Student: The target is a DUF934 domain-containing protein from Crenobacter.

Target sequence: MHNLVKEGVPAEDAWQLVREGEGELPAGDLILPLARFVSGERAPHGRTAAWFAPDDDPLAAAADVLALPLLAVDFPAFTDGRGYSVGRLLRERRAFAGELRAIGDVQRDQLHFLHQVGFDSFAIRADLNAADAAGALADFSAGCQTSWRRRQGRGLHV

Starting minibinder: GKYYALNVDLWKGDKYKRINPPKGFPKDKSGLKFGLKRFNLSDDVYVDVHFVSELSKEEAYEIAKKVYEENKDLL

Backbone model:
Amino acid sequence: MHNLVKEGVPAEDAWQLVREGEGELPAGDLILPLARFVSGERAPHGRTAAWFAPDDDPLAAAADVLALPLLAVDFPAFTDGRGYSVGRLLRERRAFAGELRAIGDVQRDQLHFLHQVGFDSFAIRADLNAADAAGALADFSAGCQTSWRRRQGRGLHV
Amino acid sequence: GKYYALNVDLWKGDKYKRINPPKGFPKDKSGLKFGLKRFNLSDDVYVDVHFVSELSKEEAYEIAKKVYEENKDLL
């Protein structure tokens, strides 16, 4: 995807998002639905990551999920706030240290709050401008990628 | 300004429930403020309100109480 914001700027994206609940997997680095990962599926050639639907339970995630290099959280509509809870719980209660990505209906107006709860990369909706959306994060440029890590170091469990 | 709860997390001890209440959403998305407010309702019960728009402390507390009362049997 080329609508990625990471470290406060538009970035190249190595990951391919898989939204289908079944079927053959393509080659490459894949972000699978959590249910497919839990069923035992892996990228046939490349790295594997997983994404949480809003009603997936981050507190029930097994150790192999938490060891993945990237976890994503889906926002089916920007009015659906469950993903903020999923992301916050992954950081605060599960101590997930990998890349935490917001996907789906992700827009400029959400980025500041998403970053505050612990998201550190943002797949901006394809019809929007990633460079413009990255401007929303410039207000805290000193700690865009590390905001949740600073909170982690100040008393949150690591 | 108007406010809308986007999600409420109810906690009792280690148990929790996420509530995504249906709400009318503002047509004008400019100037929206996203936030989280936590309310401790008793020693082992708290409610996190995820919202858009600015809420007074009193408004957010009333939302938290209402959601708890409507959903406490689910915990």
């Amino acid at each position: 995807m080329h609508n990625l914001v990471k470290e406060g700027v538009p970035a190249e994206d190595a990951w391919q998002l898989v939204r289908e609940g079944e079927g053959e997997l393509p080659a490459g680095d894949l972000i699978l639905p959590l249910a497919r990962f839990v069923s035992g599926e892996r990228a046939p050639h490349g790295r594997t990551a997983a994404w949480f639907a809003p009603d997936d339970d981050p507190l029930a995630a097994a150790a192999d999920v938490l060891a993945l290099p990237l976890l994503a959280v889906d926002f089916p509509a920007f009015t659906d706030g469950r993903g903020y809870s999923v992301g916050r719980l992954l950081r605060e209660r599960r101590a997930f240290a990998g890349e935490l990505r917001a996907i789906g209906d992700v827009q400029r107006d959400q980025l500041h709050f998403l970053h505050q709860v612990g998201f550190d990369s943002f797949a901006i909706r394809a019809d929007l401008n990633a460079a413009d959306a990255a401007g929303a994060l410039a207000d805290f440029s000193a700690g865009c990628q590390t905001s949740w890590r600073r909170r982690q170091g100040r008393g949150l469990h690591v | 300004g108007k406010y809308y709860a986007l999600n409420v997390d109810l906690w009792k001890g280690d148990k929790y429930k996420r509530i995504n209440p249906p709400k009318g959403f503002p047509k004008d998305k400019s100037g929206l403020k996203f936030g989280l407010k936590r309310f401790n309702l008793s020693d082992d019960v708290y409610v996190d309100v995820h919202f858009v728009s600015e809420l007074s402390k009193e408004e957010a507390y009333e939302i938290a109480k209402k959601v708890y009362e409507e959903n406490k049997d689910l915990l």

All structures and outcomes here are computed predictions, and experiments might show something different.

The first trial is Y46I+H50F. What happens?

Tutor: Binder Y46 grazes target R93, while binder H50 rests on target S85 and F113. The modelled interaction gets stronger, making this the template. I46 has no steady contact, but F50 adds target Y84 and R88. Phenylalanine probably suits this partly aromatic patch, though neither mutation is tested alone.

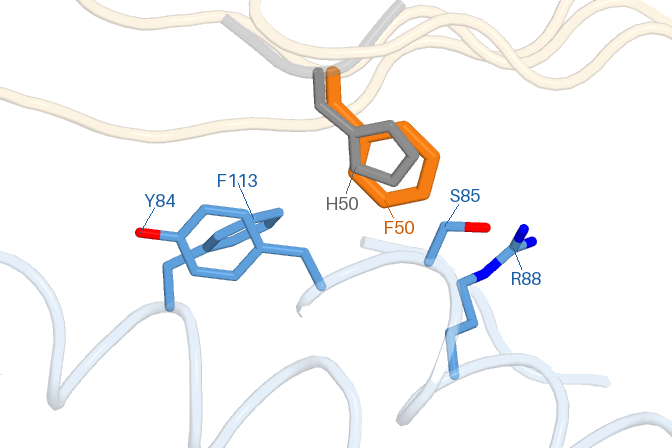
H50F beside target Y84, S85, R88 and F113, with the old side chain gray, the new one orange and target residues blue. Dashes in these pictures mark polar contacts in a single prediction; the text counts only contacts that most of the models share.

Student: What about F34V+F50L?

Tutor: Binder F34 touches target F78, Y84, D109, Q110 and F113, sharing Y84 and F113 with binder F50. The modelled interaction becomes far weaker, and no reliable pose emerges. Smaller side chains may leave this patch underfilled.

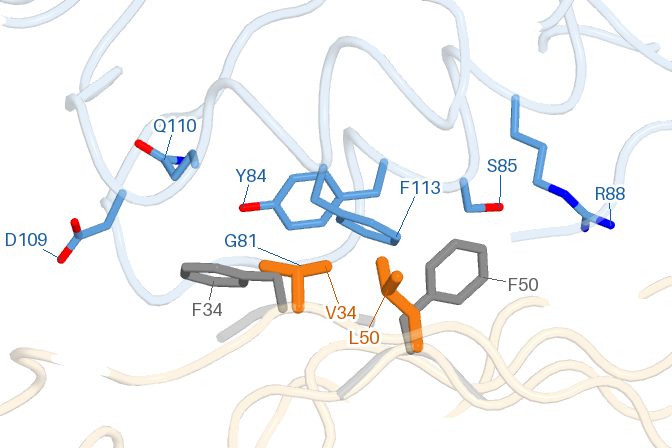
F34V+F50L overlaid on the template's pose, near target Y84, S85, R88 and F113.

Student: And F25Y+D48K?

Tutor: Binder F25 lies against target F78 and T79, and binder D48 forms a salt bridge with target R88. This pair greatly weakens the modelled interaction, leaving the pose uncertain. Lysine could repel R88, although the tyrosine hydroxyl might also be responsible.

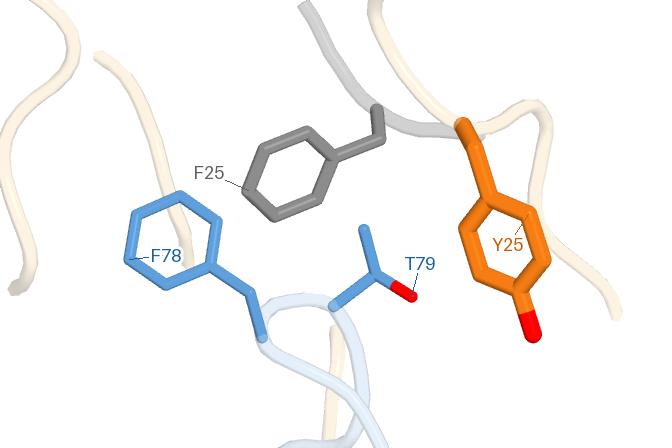
F25Y overlaid on the template's pose, near target F78 and T79.

Student: What does F25K+K29P do?

Tutor: Besides F25's contacts, there is binder K29's light touch on target D109. The modelled interaction is essentially unchanged, so the template stays. K25 hydrogen-bonds to the backbone of target T79. Binder P29 and P26 meet target F78, perhaps compensating as binder positions 25, 32 and 34 leave it.

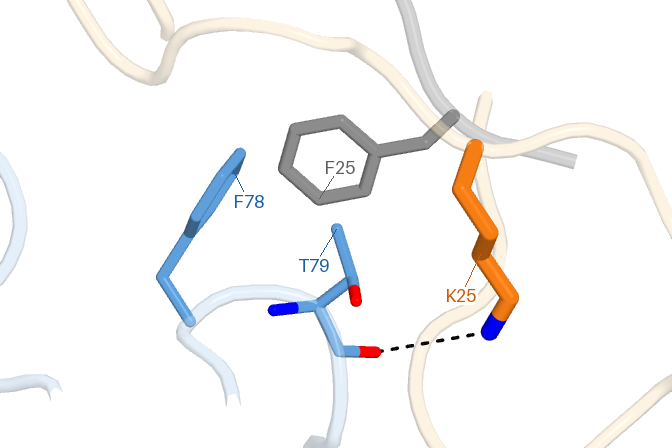
F25K with target F78 and T79.

Student: How does N7W+F25N fare?

Tutor: Binder N7, on the first strand, touches target G81 and R82, while F25 covers target F78 and T79. The modelled interaction is much weaker, without a dependable pose. Tryptophan may crowd the target helix, or asparagine may cover F78 poorly.

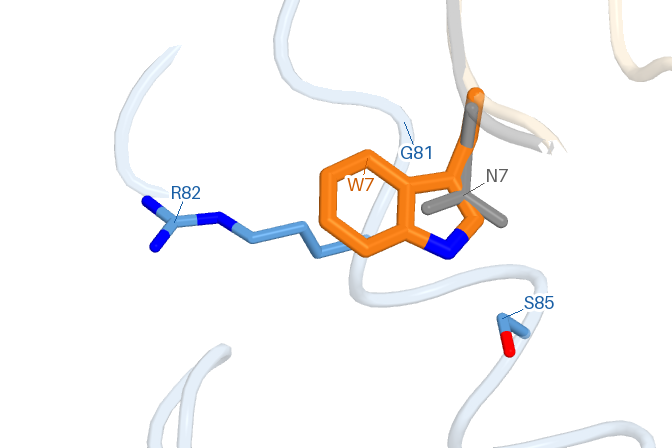
N7W near target G81, R82 and S85.

Student: And N7V+R38E?

Tutor: N7 sits by target G81 and R82, and binder R38 faces the like charges of target R88 and R93. The modelled interaction holds about level, and neither mutation is kept. V7 retains asparagine's contacts and E38 forms a salt bridge with R88, so an attractive charge pair need not bring a net gain.

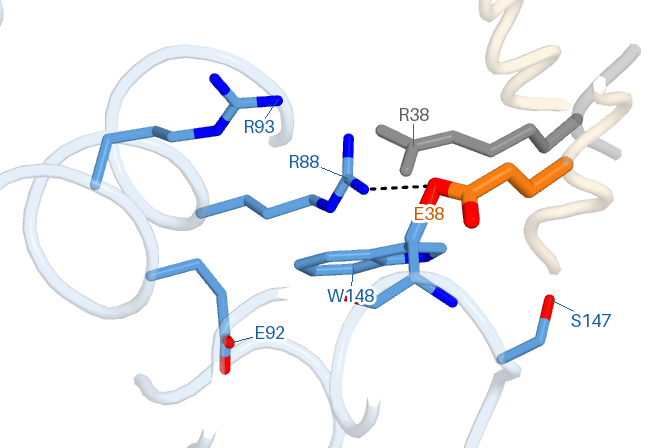
R38E with target R88, E92 and R93.

Student: What follows from W11M+L32K?

Tutor: Binder W11 spans target L59, L89 and R93, and binder L32 touches target F78. Here the modelled interaction weakens. M11 only brushes L89 and R93, and K32 finds no lasting partner. Lost hydrophobic coverage is a plausible cause at either site.

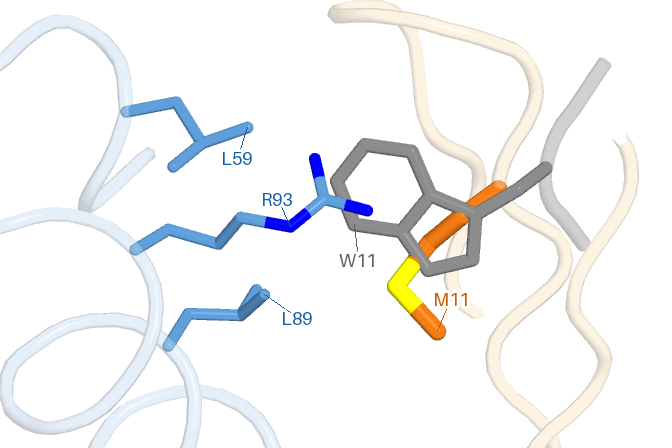
W11M with target L59, L89 and R93.

Student: What about Y16N+F34M?

Tutor: Binder Y16 hydrogen-bonds to target D57 and lies on L59 and L89, while binder F34 sits in the patch around target F113. The result is a weaker modelled interaction. N16 hardly reaches the leucines, and M34 keeps target Y84, Q110 and F113 but loses F78 and D109. Both rings probably cover surface that their replacements cannot.

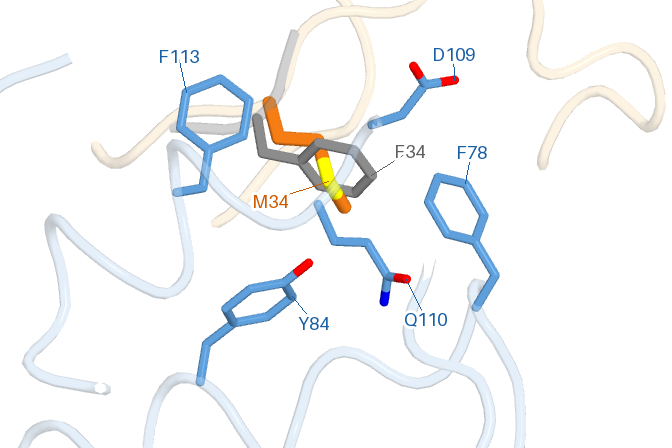
F34M with target F78, Y84, D109, Q110 and F113.

Student: And R38F+F50V?

Tutor: Binder R38 is near target R88 and R93, and binder F50 contacts target Y84, S85, R88 and F113. The modelled interaction weakens sharply, with no trustworthy pose. Both variants that shrink F50 behave this way, suggesting its ring matters, but each carries a second mutation.

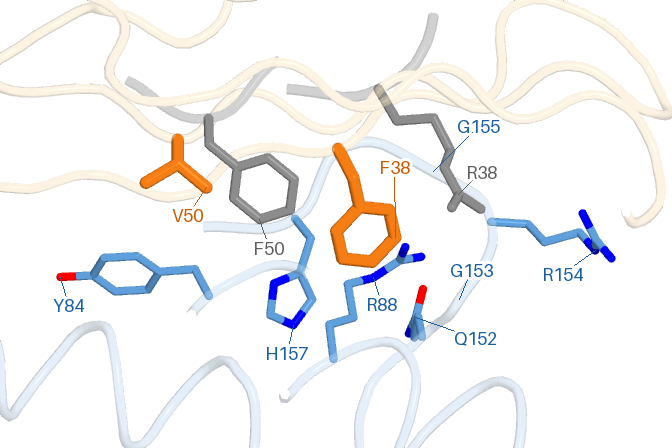
R38F+F50V with target residues including Y84 and R88.

Student: What does N7Y+G35V give?

Tutor: Binder N7 meets target G81 and R82, and binder G35 just skims target F113. The modelled interaction gets weaker. The pose shifts: Y7 lies on target Y84 and S85 and hydrogen-bonds to R88, V35 has no steady contact, and binder L32 and F34 lose target F78. A bulky residue at 7 may displace the binder, as tryptophan might have.

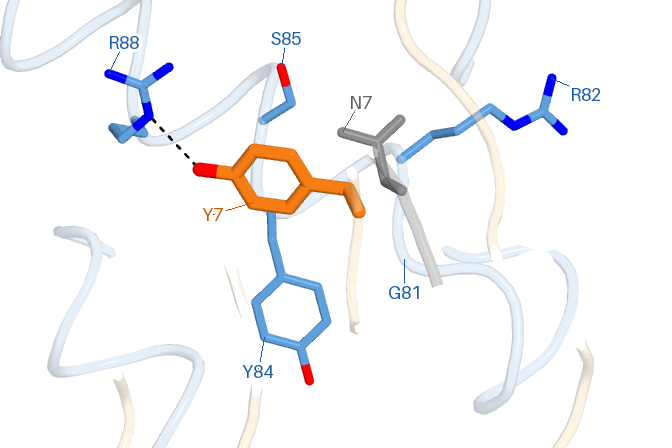
N7Y with target G81, R82, Y84, S85 and R88.

Student: How about Y16A+F25K?

Tutor: Binder Y16 contacts target D57, L59 and L89, and F25 contacts target F78 and T79. Again the modelled interaction is weaker. A16 scarcely touches L59, K25 has no stable partner, and binder W11 loses L59. Since F25K was tolerated earlier, losing Y16 looks the likelier cause, though K29P may have compensated then.

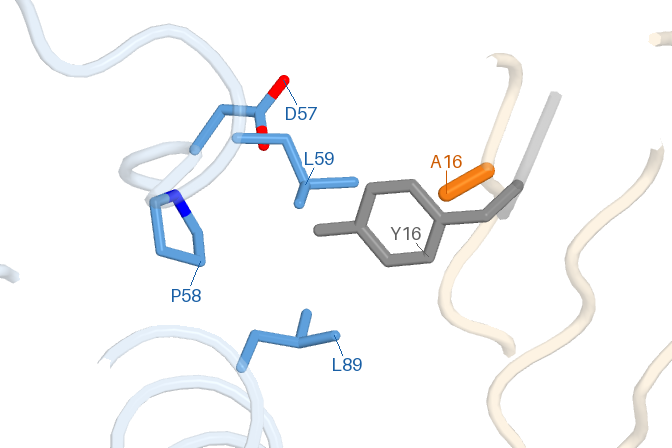
Y16A with target D57, P58, L59 and L89.

Student: And R18K+G35W?

Tutor: Binder R18 hydrogen-bonds to the backbone of target P54 and D56 and touches S85, while G35 grazes target F113. Together the mutations weaken the modelled interaction. K18 keeps the D56 bond and touches target R82, S85 and V86, but loses P54. W35 only brushes target F113 and H157. Arginine's broader hydrogen-bonding head may matter, or position 35 may need glycine.

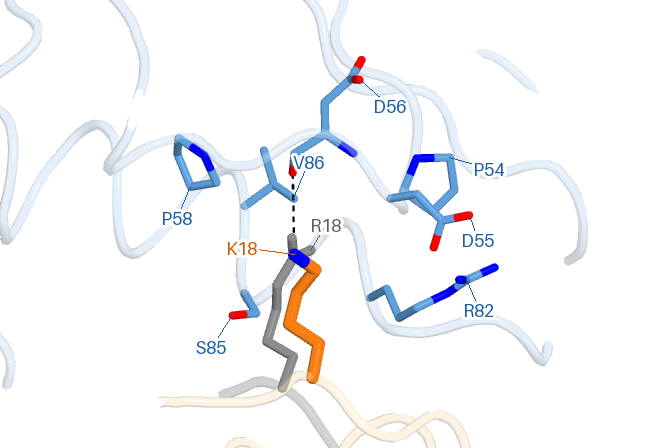
R18K with target P54, D56, R82, S85 and V86.

Student: What does F39T do alone?

Tutor: Binder F39, on the third strand, has no steady target contact. The modelled interaction strengthens, and F39T joins the template. T39 has no steady contact either, and binder R18 stops packing against target S85, so the contacts don't explain the gain. Threonine's preference for strands might help.

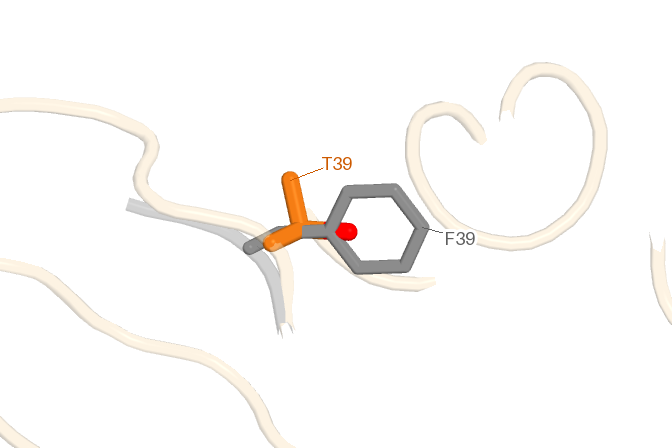
F39T, with no target residue close enough to be drawn.

Student: And R38M?

Tutor: Binder R38 now touches target V158 and remains near R88. There is little change in the modelled interaction, so arginine stays. M38 only skims R88, suggesting that the like charges cost little overall.

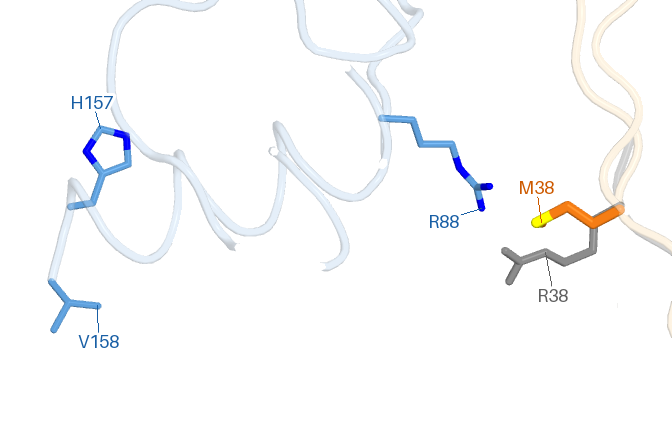
R38M with target R88, H157 and V158.

Student: What about A5I+N7V?

Tutor: Binder A5 makes no consistent contact, and N7 now touches only target R82. The modelled interaction grows stronger, and both mutations enter the template. I5 still has no steady contact, but V7 meets target G81 and S85. Binder L6 packs against target G81 and Y84, and binder R18 hydrogen-bonds to S85. Two beta-branched residues may steady the strand. N7V brought no gain alongside R38E, so it cannot take sole credit.

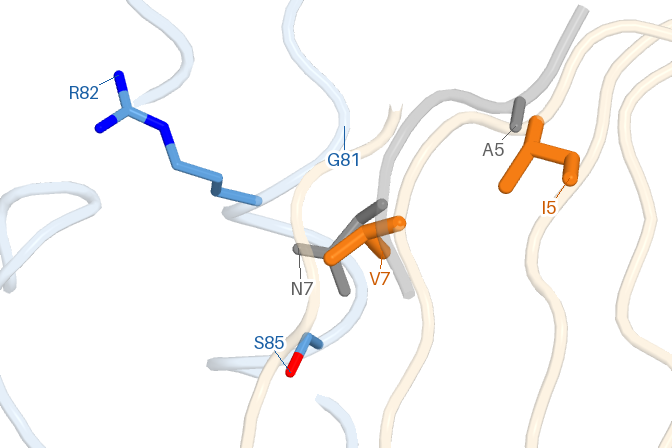
A5I+N7V with target G81, R82 and S85.

Student: And L6E+F25I?

Tutor: Binder L6 rests on target G81 and Y84, and F25 on target F78 and T79. The modelled interaction ends up far weaker. E6 keeps leucine's neighbors, perhaps burying a charge unfavorably. I25 touches only T79, and binder L32 also loses F78, so either mutation could contribute.

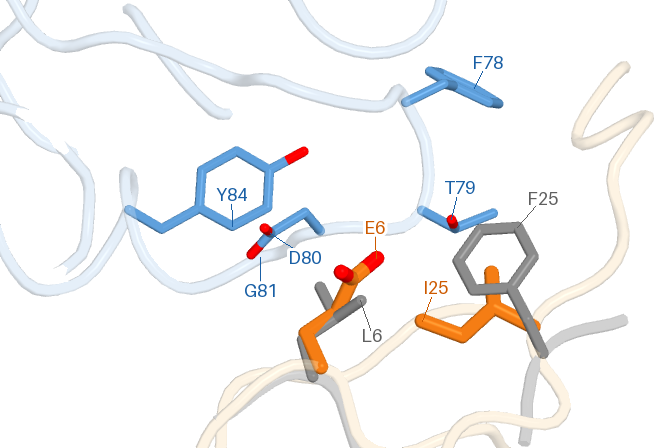
L6E+F25I with target F78, T79, G81 and Y84.

Student: Which design is best overall?

Tutor: The one carrying A5I+N7V+F39T+Y46I+H50F. Its modelled interaction is far stronger than the starting design's, and its interface is predicted with confidence.

Final sequence: GKYYILVVDLWKGDKYKRINPPKGFPKDKSGLKFGLKRTNLSDDVIVDVFFVSELSKEEAYEIAKKVYEENKDLL

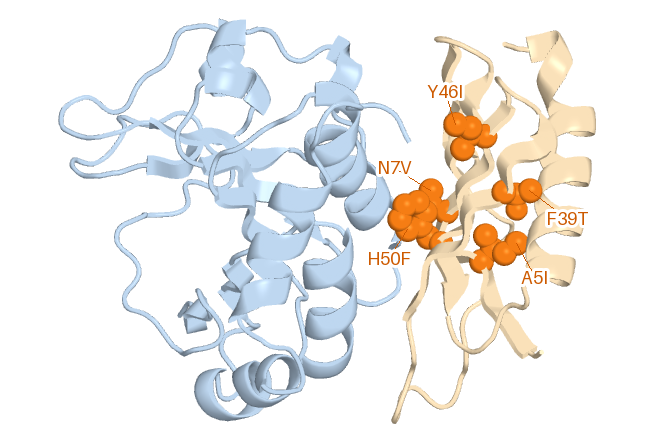
The final complex, with the target pale blue, the binder pale orange and side chains that differ from the start as orange spheres.

Student: So what does this target want from a binder?

Tutor: The predictions favor aromatic rings at binder 34 and 50, against target Y84 and F113, and at 11 and 16, over target L59 and L89. Target F78 seems to want nonpolar cover, supplied by binder F25 and L32, though prolines may substitute. Near target G81, the favored arrangement is leucine at binder 6 and compact valine at 7. Binder D9 and R18 provide hydrogen bonds to target S85, with R18 also reaching the P54 backbone. Strand-friendly residues at binder 5 and 39 may help indirectly, while 38 tolerates glutamate or methionine.

The predictions argue against shrinking the rings at 11, 16, 34 and 50, adding bulk at 7 or 35, or placing glutamate at 6 or lysine at 32 or 48. Those warnings come from paired mutations, so each individual preference remains an inference.